# Fitting a helical minibinder to a gamma-glutamylcyclotransferase-like protein

Our target is a gamma-glutamylcyclotransferase-like protein from Ptychodera flava, or possibly one domain of it. The site we will look at includes a helix carrying Glu164, Leu167 and Leu168, the terminal Ile171, and neighbouring surface around Pro125 and Ser129. Nothing here has been measured: every structure and outcome comes from a computer prediction.

Target sequence: MSSTLFFGYSTTLLDERVFEIVPTAKFRTIAKLQNHKLVFNDAANYESPWHGATANIVPCDGEEVWGVVYETEQPNIGVLEKHLVGERGIYVAHGVMVTTPKGKMLTCTCLKLRDPLPLEGVPSPQYLSVLIAGAVQKNLPKDYIAKLKSSKHNSYDGKIGISEKILLASI

Starting binder: SYEEELAITLEIIKELKKRVSELIKMRDENEAEGSGEANKKRSKFITFIINFYLRELFRLLMIADQLEEKIKAQ

The binder has 74 residues, so any residue numbered above 100 belongs to the target. Its first helix supplies the positions we discuss up to 28, and its second those from 45 onward. We compare each variant with the parent sequence, meaning the best design so far.

## Histidine in place of Leu61, asparagine in place of Asp65

Leu61 only grazes Ser129, and Asp65 has no lasting contact. The variant comes out ahead in the prediction and becomes the parent sequence. His61 hydrogen-bonds to Ser129 and rests against Ile171, while Asn65 stays unengaged. A polar partner plausibly suits the serine hydroxyl, though removing the charge at 65 could also matter.

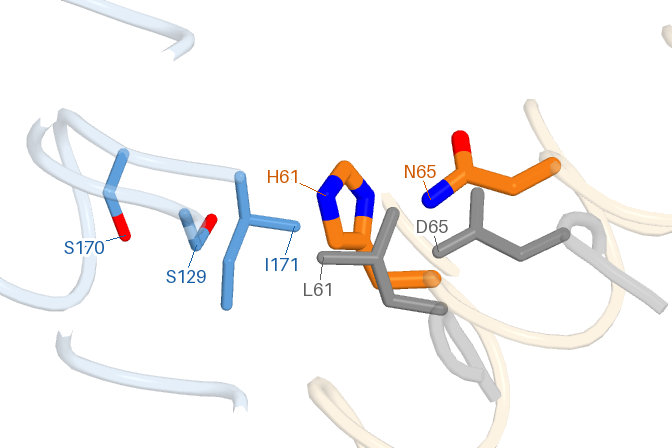
Histidine in place of Leu61 and asparagine in place of Asp65, with old side chains gray, new ones orange, and the target's Ser129, Ser170 and Ile171 blue. In every panel, a dashed line is a polar contact in that particular model; a bond that most other predictions lack is treated as absent in the text.

## Phenylalanine in place of Ile50, Leu54 and Leu57, lysine in place of Arg55

Ile50 touches Glu164; Leu54 covers Glu164, Leu167 and Leu168; Leu57 meets Ile171; and Arg55 hydrogen-bonds to the Asp157 backbone. These edits are predicted to destabilize the complex severely, and we discard them. The model finds no reliable placement for the binder. Three added rings may overcrowd this face.

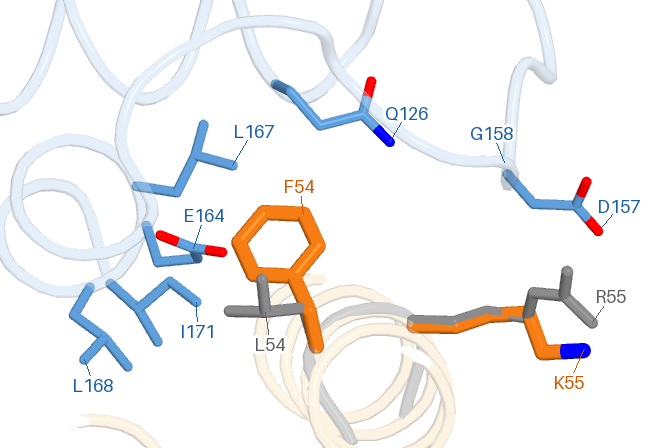
Phenylalanine in place of Leu54 and lysine in place of Arg55, overlaid on the parent's pose near Asp157, Glu164, Leu167 and Leu168.

## Tryptophan in place of Asn51, methionine in place of Leu57

Asn51 brushes Lys159, and Leu57 lies against Ile171. The pair is expected to hurt, so the parent sequence stands. Yet Trp51 reaches Lys159, Ile160 and Leu167 and hydrogen-bonds to Glu164, while Met57 adds Leu168. Leu54 loses Leu167, so the large ring may be displacing useful packing.

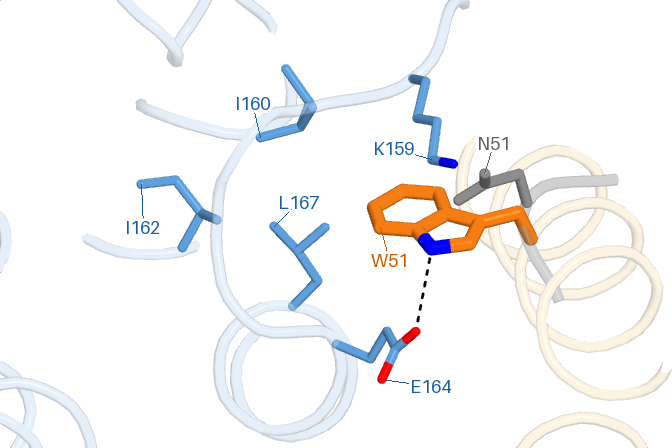
Tryptophan in place of Asn51, beside Lys159, Ile160, Glu164 and Leu167.

## Proline in place of Lys18, glutamate in place of Lys25, lysine in place of Arg55, leucine in place of Phe58

Neither lysine engages the target. Arg55 bonds to the Asp157 backbone, and Phe58 touches Gln126, Leu167 and Ile171. Predicted binding is essentially unchanged, and nothing is kept. Lys55 forms a salt bridge with Asp157, while Leu58 contacts Pro125 and Gln126 only. Gains and losses may cancel.

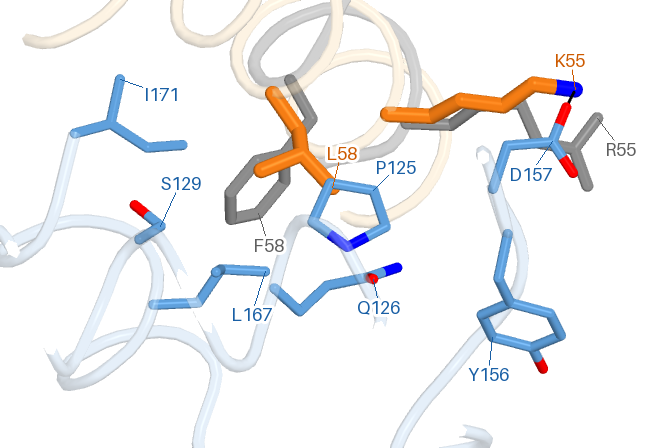
Leucine in place of Phe58 and lysine in place of Arg55, with Pro125, Gln126, Asp157, Leu167 and Ile171.

## Histidine in place of Asn51, glycine in place of Leu57

Again we start from a faint touch on Lys159 at 51 and packing against Ile171 at 57. This variant finishes level in the prediction and is set aside. His51 hydrogen-bonds to Glu164, but Ile50 and Leu54 lose that residue. Gly57 hardly reaches Ile171, which suggests the leucine is dispensable.

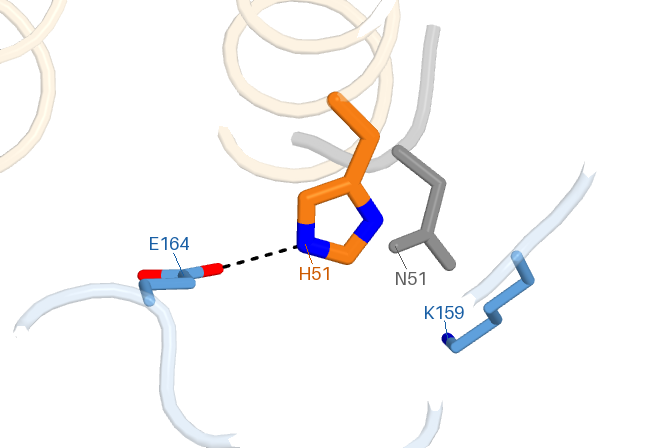
Histidine in place of Asn51, near Lys159 and Glu164.

## Methionine in place of Ile50, isoleucine in place of Leu54, lysine in place of Arg55

Ile50 and Leu54 share Glu164, Leu54 also meets Leu167 and Leu168, and Arg55 holds the Asp157 backbone. The edits are expected to make little difference, and the parent sequence stays. Met50 and Ile54 touch only Glu164, and Lys55 leans on Asp157. Flexible or branched aliphatic groups seem tolerated here, even with thinner packing.

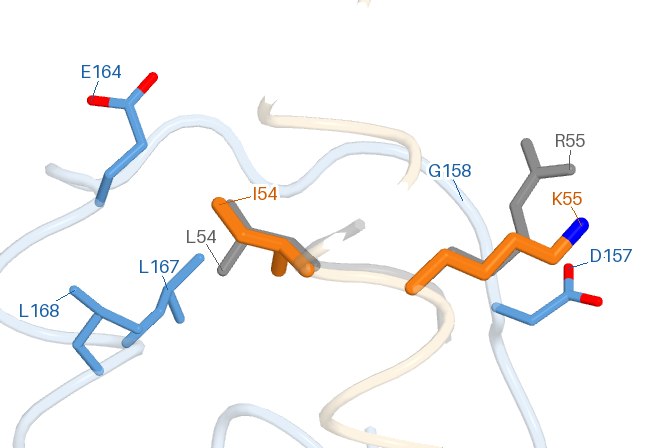
Isoleucine in place of Leu54 and lysine in place of Arg55, with Asp157, Glu164, Leu167 and Leu168.

## Arginine in place of Ile24, serine in place of Asn51

Ile24 skims Glu164 and Leu168, as Asn51 does Lys159. The variant falls far behind in the prediction and is dropped. Arg24 gains a salt bridge with Glu164, Ser51 contacts nothing steadily, and Leu54 loses Leu167. Perhaps a charge fits poorly beside this hydrophobic patch, but we cannot separate the edits.

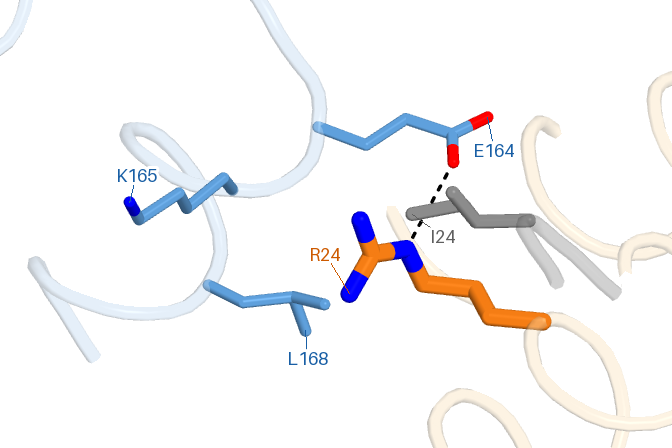
Arginine in place of Ile24, facing Glu164, Lys165 and Leu168.

## Histidine in place of Asn51, lysine in place of His61

Asn51 is barely engaged, whereas His61 bonds to Ser129 and touches Ile171. Together the edits are predicted to impair binding, and neither is kept. His51 again bonds to Glu164, while Lys61 only grazes Ser129, Ser170 and Ile171. Since His51 appeared in a neutral variant, suspicion falls on the lysine, whose charge finds no steady partner.

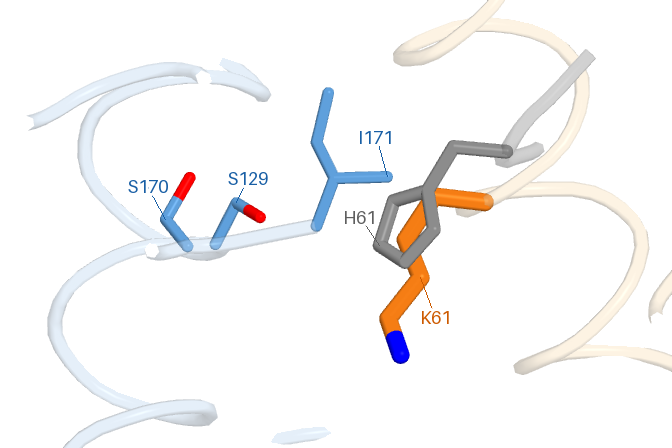
Lysine in place of His61, near Ser129, Ser170 and Ile171.

## Lysine in place of Phe48, glycine in place of Leu57, isoleucine in place of Phe58, glutamine in place of His61

Phe48 has no steady contact. The other three all touch Ile171, with Phe58 also on Gln126 and Leu167, and His61 bonded to Ser129. This combination is predicted to stabilize the complex, and all four edits carry forward.

Ile58 now spans Pro125, Gln126, Ser129, Leu167 and Ile171. Lys48 stays free, and Gly57 and Gln61 make only glancing contact, so the histidine's hydrogen bond is not essential. Elsewhere Ile13 reaches Ile171, Met62 reaches Ser129, and Asn65 meets Lys149. Smaller side chains may let the helix settle more snugly, though no single edit can claim the gain.

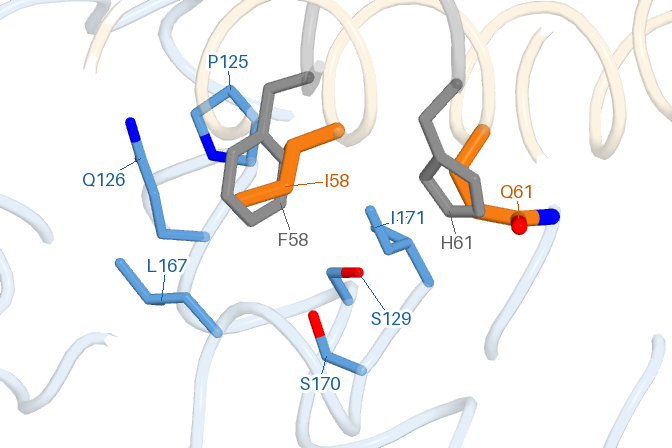
Isoleucine in place of Phe58 and glutamine in place of His61, among Pro125, Gln126, Ser129, Leu167 and Ile171.

## Valine in place of Thr47 and Ile50, serine in place of Glu68

Thr47 brushes Glu164, Ile50 presses against it, and Glu68 forms a salt bridge with Lys149. The variant comes out behind in the prediction, so we keep the parent sequence. Val47 loses contact, Val50 retains Glu164, and Ser68 scarcely reaches Lys149. The missing charge pair is the likeliest cost.

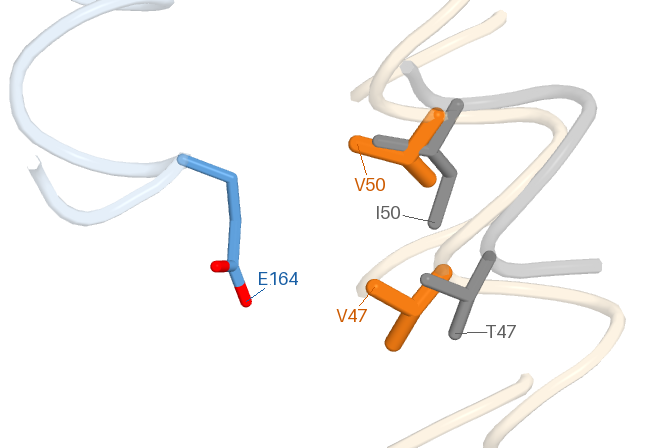
Valine in place of Ile50 and Thr47, beside Glu164.

## Glutamate in place of Asp28, alanine in place of Phe45, isoleucine in place of Glu69

Of these, only Glu69 steadily touches the target, at Ala146. The edits are expected to help, and they give us a new parent sequence. Ile69 rests on Ser150, positions 28 and 45 remain unengaged, and Ile58 lets go of Ile171. An uncharged side chain may suit these small target residues, but effects within the binder could contribute too.

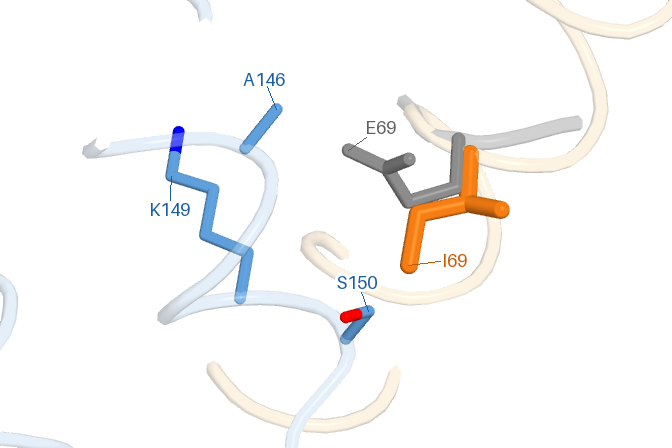
Isoleucine in place of Glu69, near Ala146, Lys149 and Ser150.

## Arginine in place of Lys17, glutamine in place of Arg27, methionine in place of Ile50, aspartate in place of Ile69

Lys17 lies across Leu168 and Ile171 and hydrogen-bonds to the latter's backbone. Arg27 pairs with Glu164, Ile50 touches it, and Ile69 meets Ser150. The set is predicted to impair binding and is rejected. Arg17 and Met50 preserve their contacts, and Asp69 bonds to Ser150, but Gln27 leaves Glu164. Losing that salt bridge, or restoring a charge at 69, could be responsible.

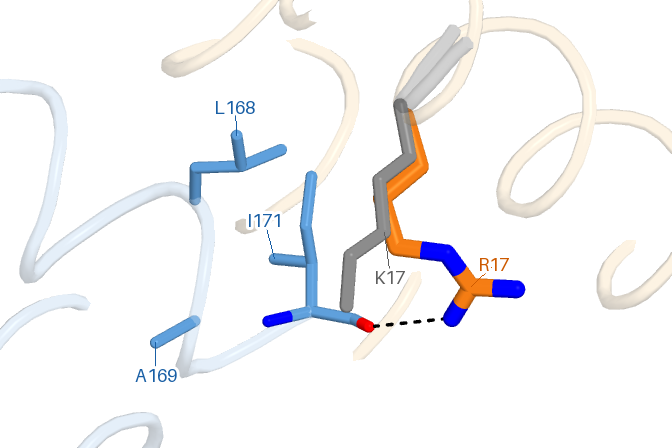
Arginine in place of Lys17, with Leu168, Ala169 and Ile171.

## Methionine in place of Lys17, arginine in place of Lys72

Lys17 holds Leu168 and Ile171, while Lys72 skims Ala146. Here the prediction puts the variant far behind, and we drop it. Arg72 gains a salt bridge with Asp143, but Met17 loses both Leu168 and the backbone bond. Ile13, Val20 and Leu54 also shed contacts, suggesting a loosened grip on the target's last helix.

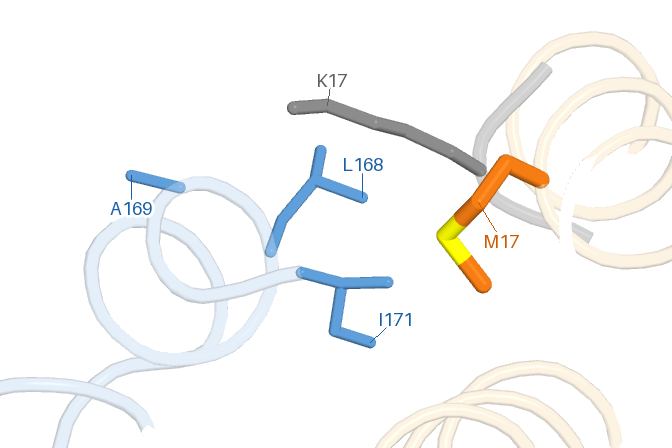
Methionine in place of Lys17, beside Leu168, Ala169 and Ile171.

## Lysine in place of Arg27, alanine in place of Gly57, aspartate in place of Asn65

Arg27 pairs with Glu164, Gly57 barely reaches Ile171, and Asn65 touches Lys149. The edits are expected to hurt and are not kept. Lys27 preserves the salt bridge, Ala57 meets Ile171, and Asp65 adds a salt bridge with Lys149, although Ile13 loses Ile171. These mostly favorable-looking contacts do not explain the result.

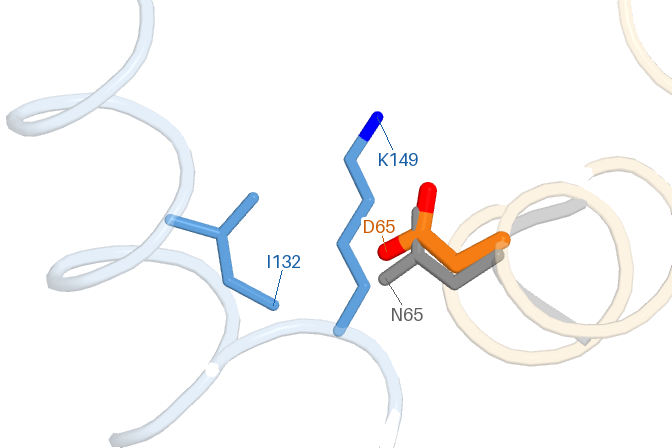
Aspartate in place of Asn65, near Ile132 and Lys149.

## Tyrosine in place of Lys17, valine in place of Ile50, aspartate in place of Glu68

Lys17 grips Leu168 and Ile171, Ile50 touches Glu164, and Glu68 pairs with Lys149. Predicted binding hardly moves, so the parent sequence remains. Val50 and Asp68 keep those contacts. Tyr17 gives up the backbone bond but, unlike methionine, still covers both hydrophobic residues, so that coverage may matter more than the bond.

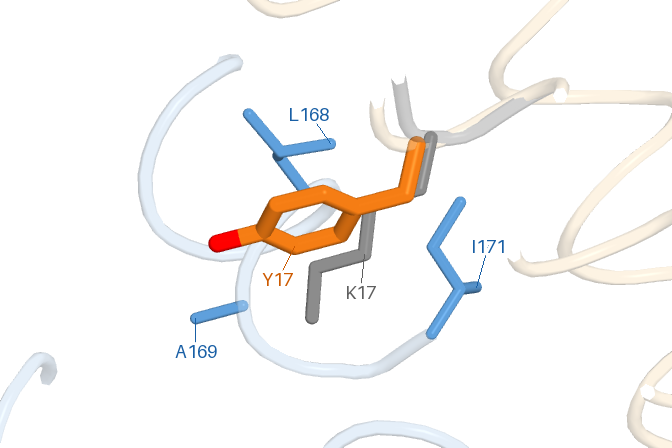
Tyrosine in place of Lys17, with Leu168, Ala169 and Ile171.

## Glutamine in place of Arg55, phenylalanine in place of Ile58 and Met62, glutamate in place of Asn65

Arg55 touches Asp157, and Asn65 touches Lys149. Ile58 and Met62 share Pro125 and Ser129, with Ile58 also on Gln126 and Leu167, and Met62 on Leu128 and His153. The variant is predicted to destabilize the complex greatly and is discarded. Gln55 only brushes the loop, Glu65 keeps Lys149, Phe58 trades Pro125 for Ile171, and Phe62 retains just His153. Earlier parents accommodated Phe58, so the lost packing at 62 is a stronger suspect.

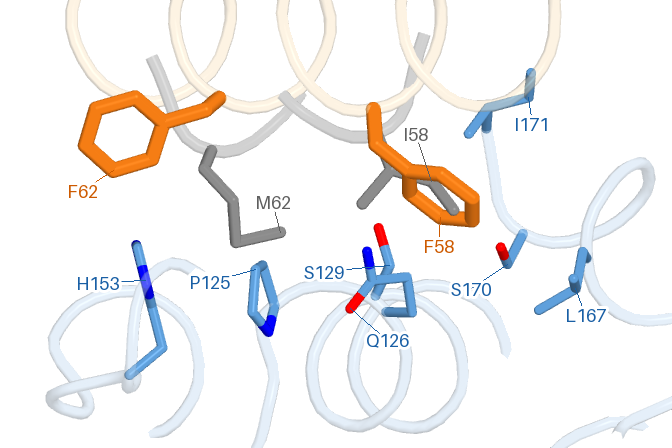
Phenylalanine in place of Ile58 and Met62, around Pro125, Gln126, Ser129, His153 and Leu167.

## What this target wants from a binder

The best design carries Glu28, Ala45, Lys48, Gly57, Ile58, Gln61, Asn65 and Ile69. It comes out far ahead of the start in the prediction, with a confidently modelled interface.

Final binder: SYEEELAITLEIIKELKKRVSELIKMREENEAEGSGEANKKRSKAITKIINFYLREGIRLQMIANQLEIKIKAQ

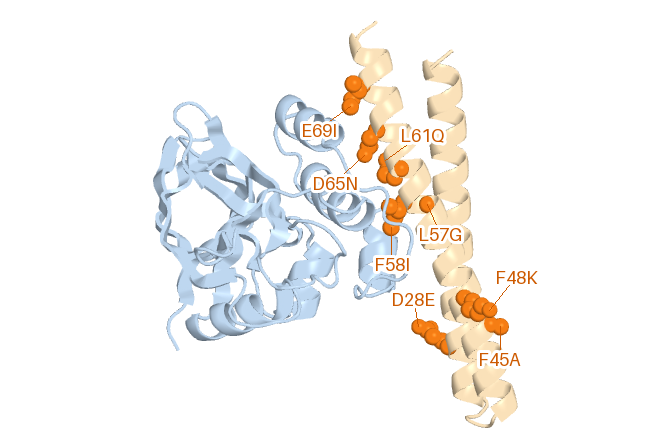
The final complex, with the target pale blue, the binder pale orange and side chains that differ from the start as orange spheres.

The predictions favor an aliphatic core: Leu54 against Leu167 and Leu168, with Ile58 and Met62 around Pro125 and Ser129. From the first helix, Ile13 and Val20 flank a position 17 that covers both Leu168 and Ile171, as lysine or tyrosine can.

Around that core, they favor Arg27 paired with Glu164, an acid at 68 paired with Lys149, and a basic residue at 55 near Asp157. Position 50 accepts several aliphatic side chains, 57 can be tiny, and the best design leaves 61, 65 and 69 uncharged.

They argue against crowding the second helix with aromatic rings, and against arginine at 24, lysine at 61 or an acid at 65, although each was tried only alongside other edits. An extra salt bridge or hydrogen bond, by itself, is no guarantee of better predicted binding.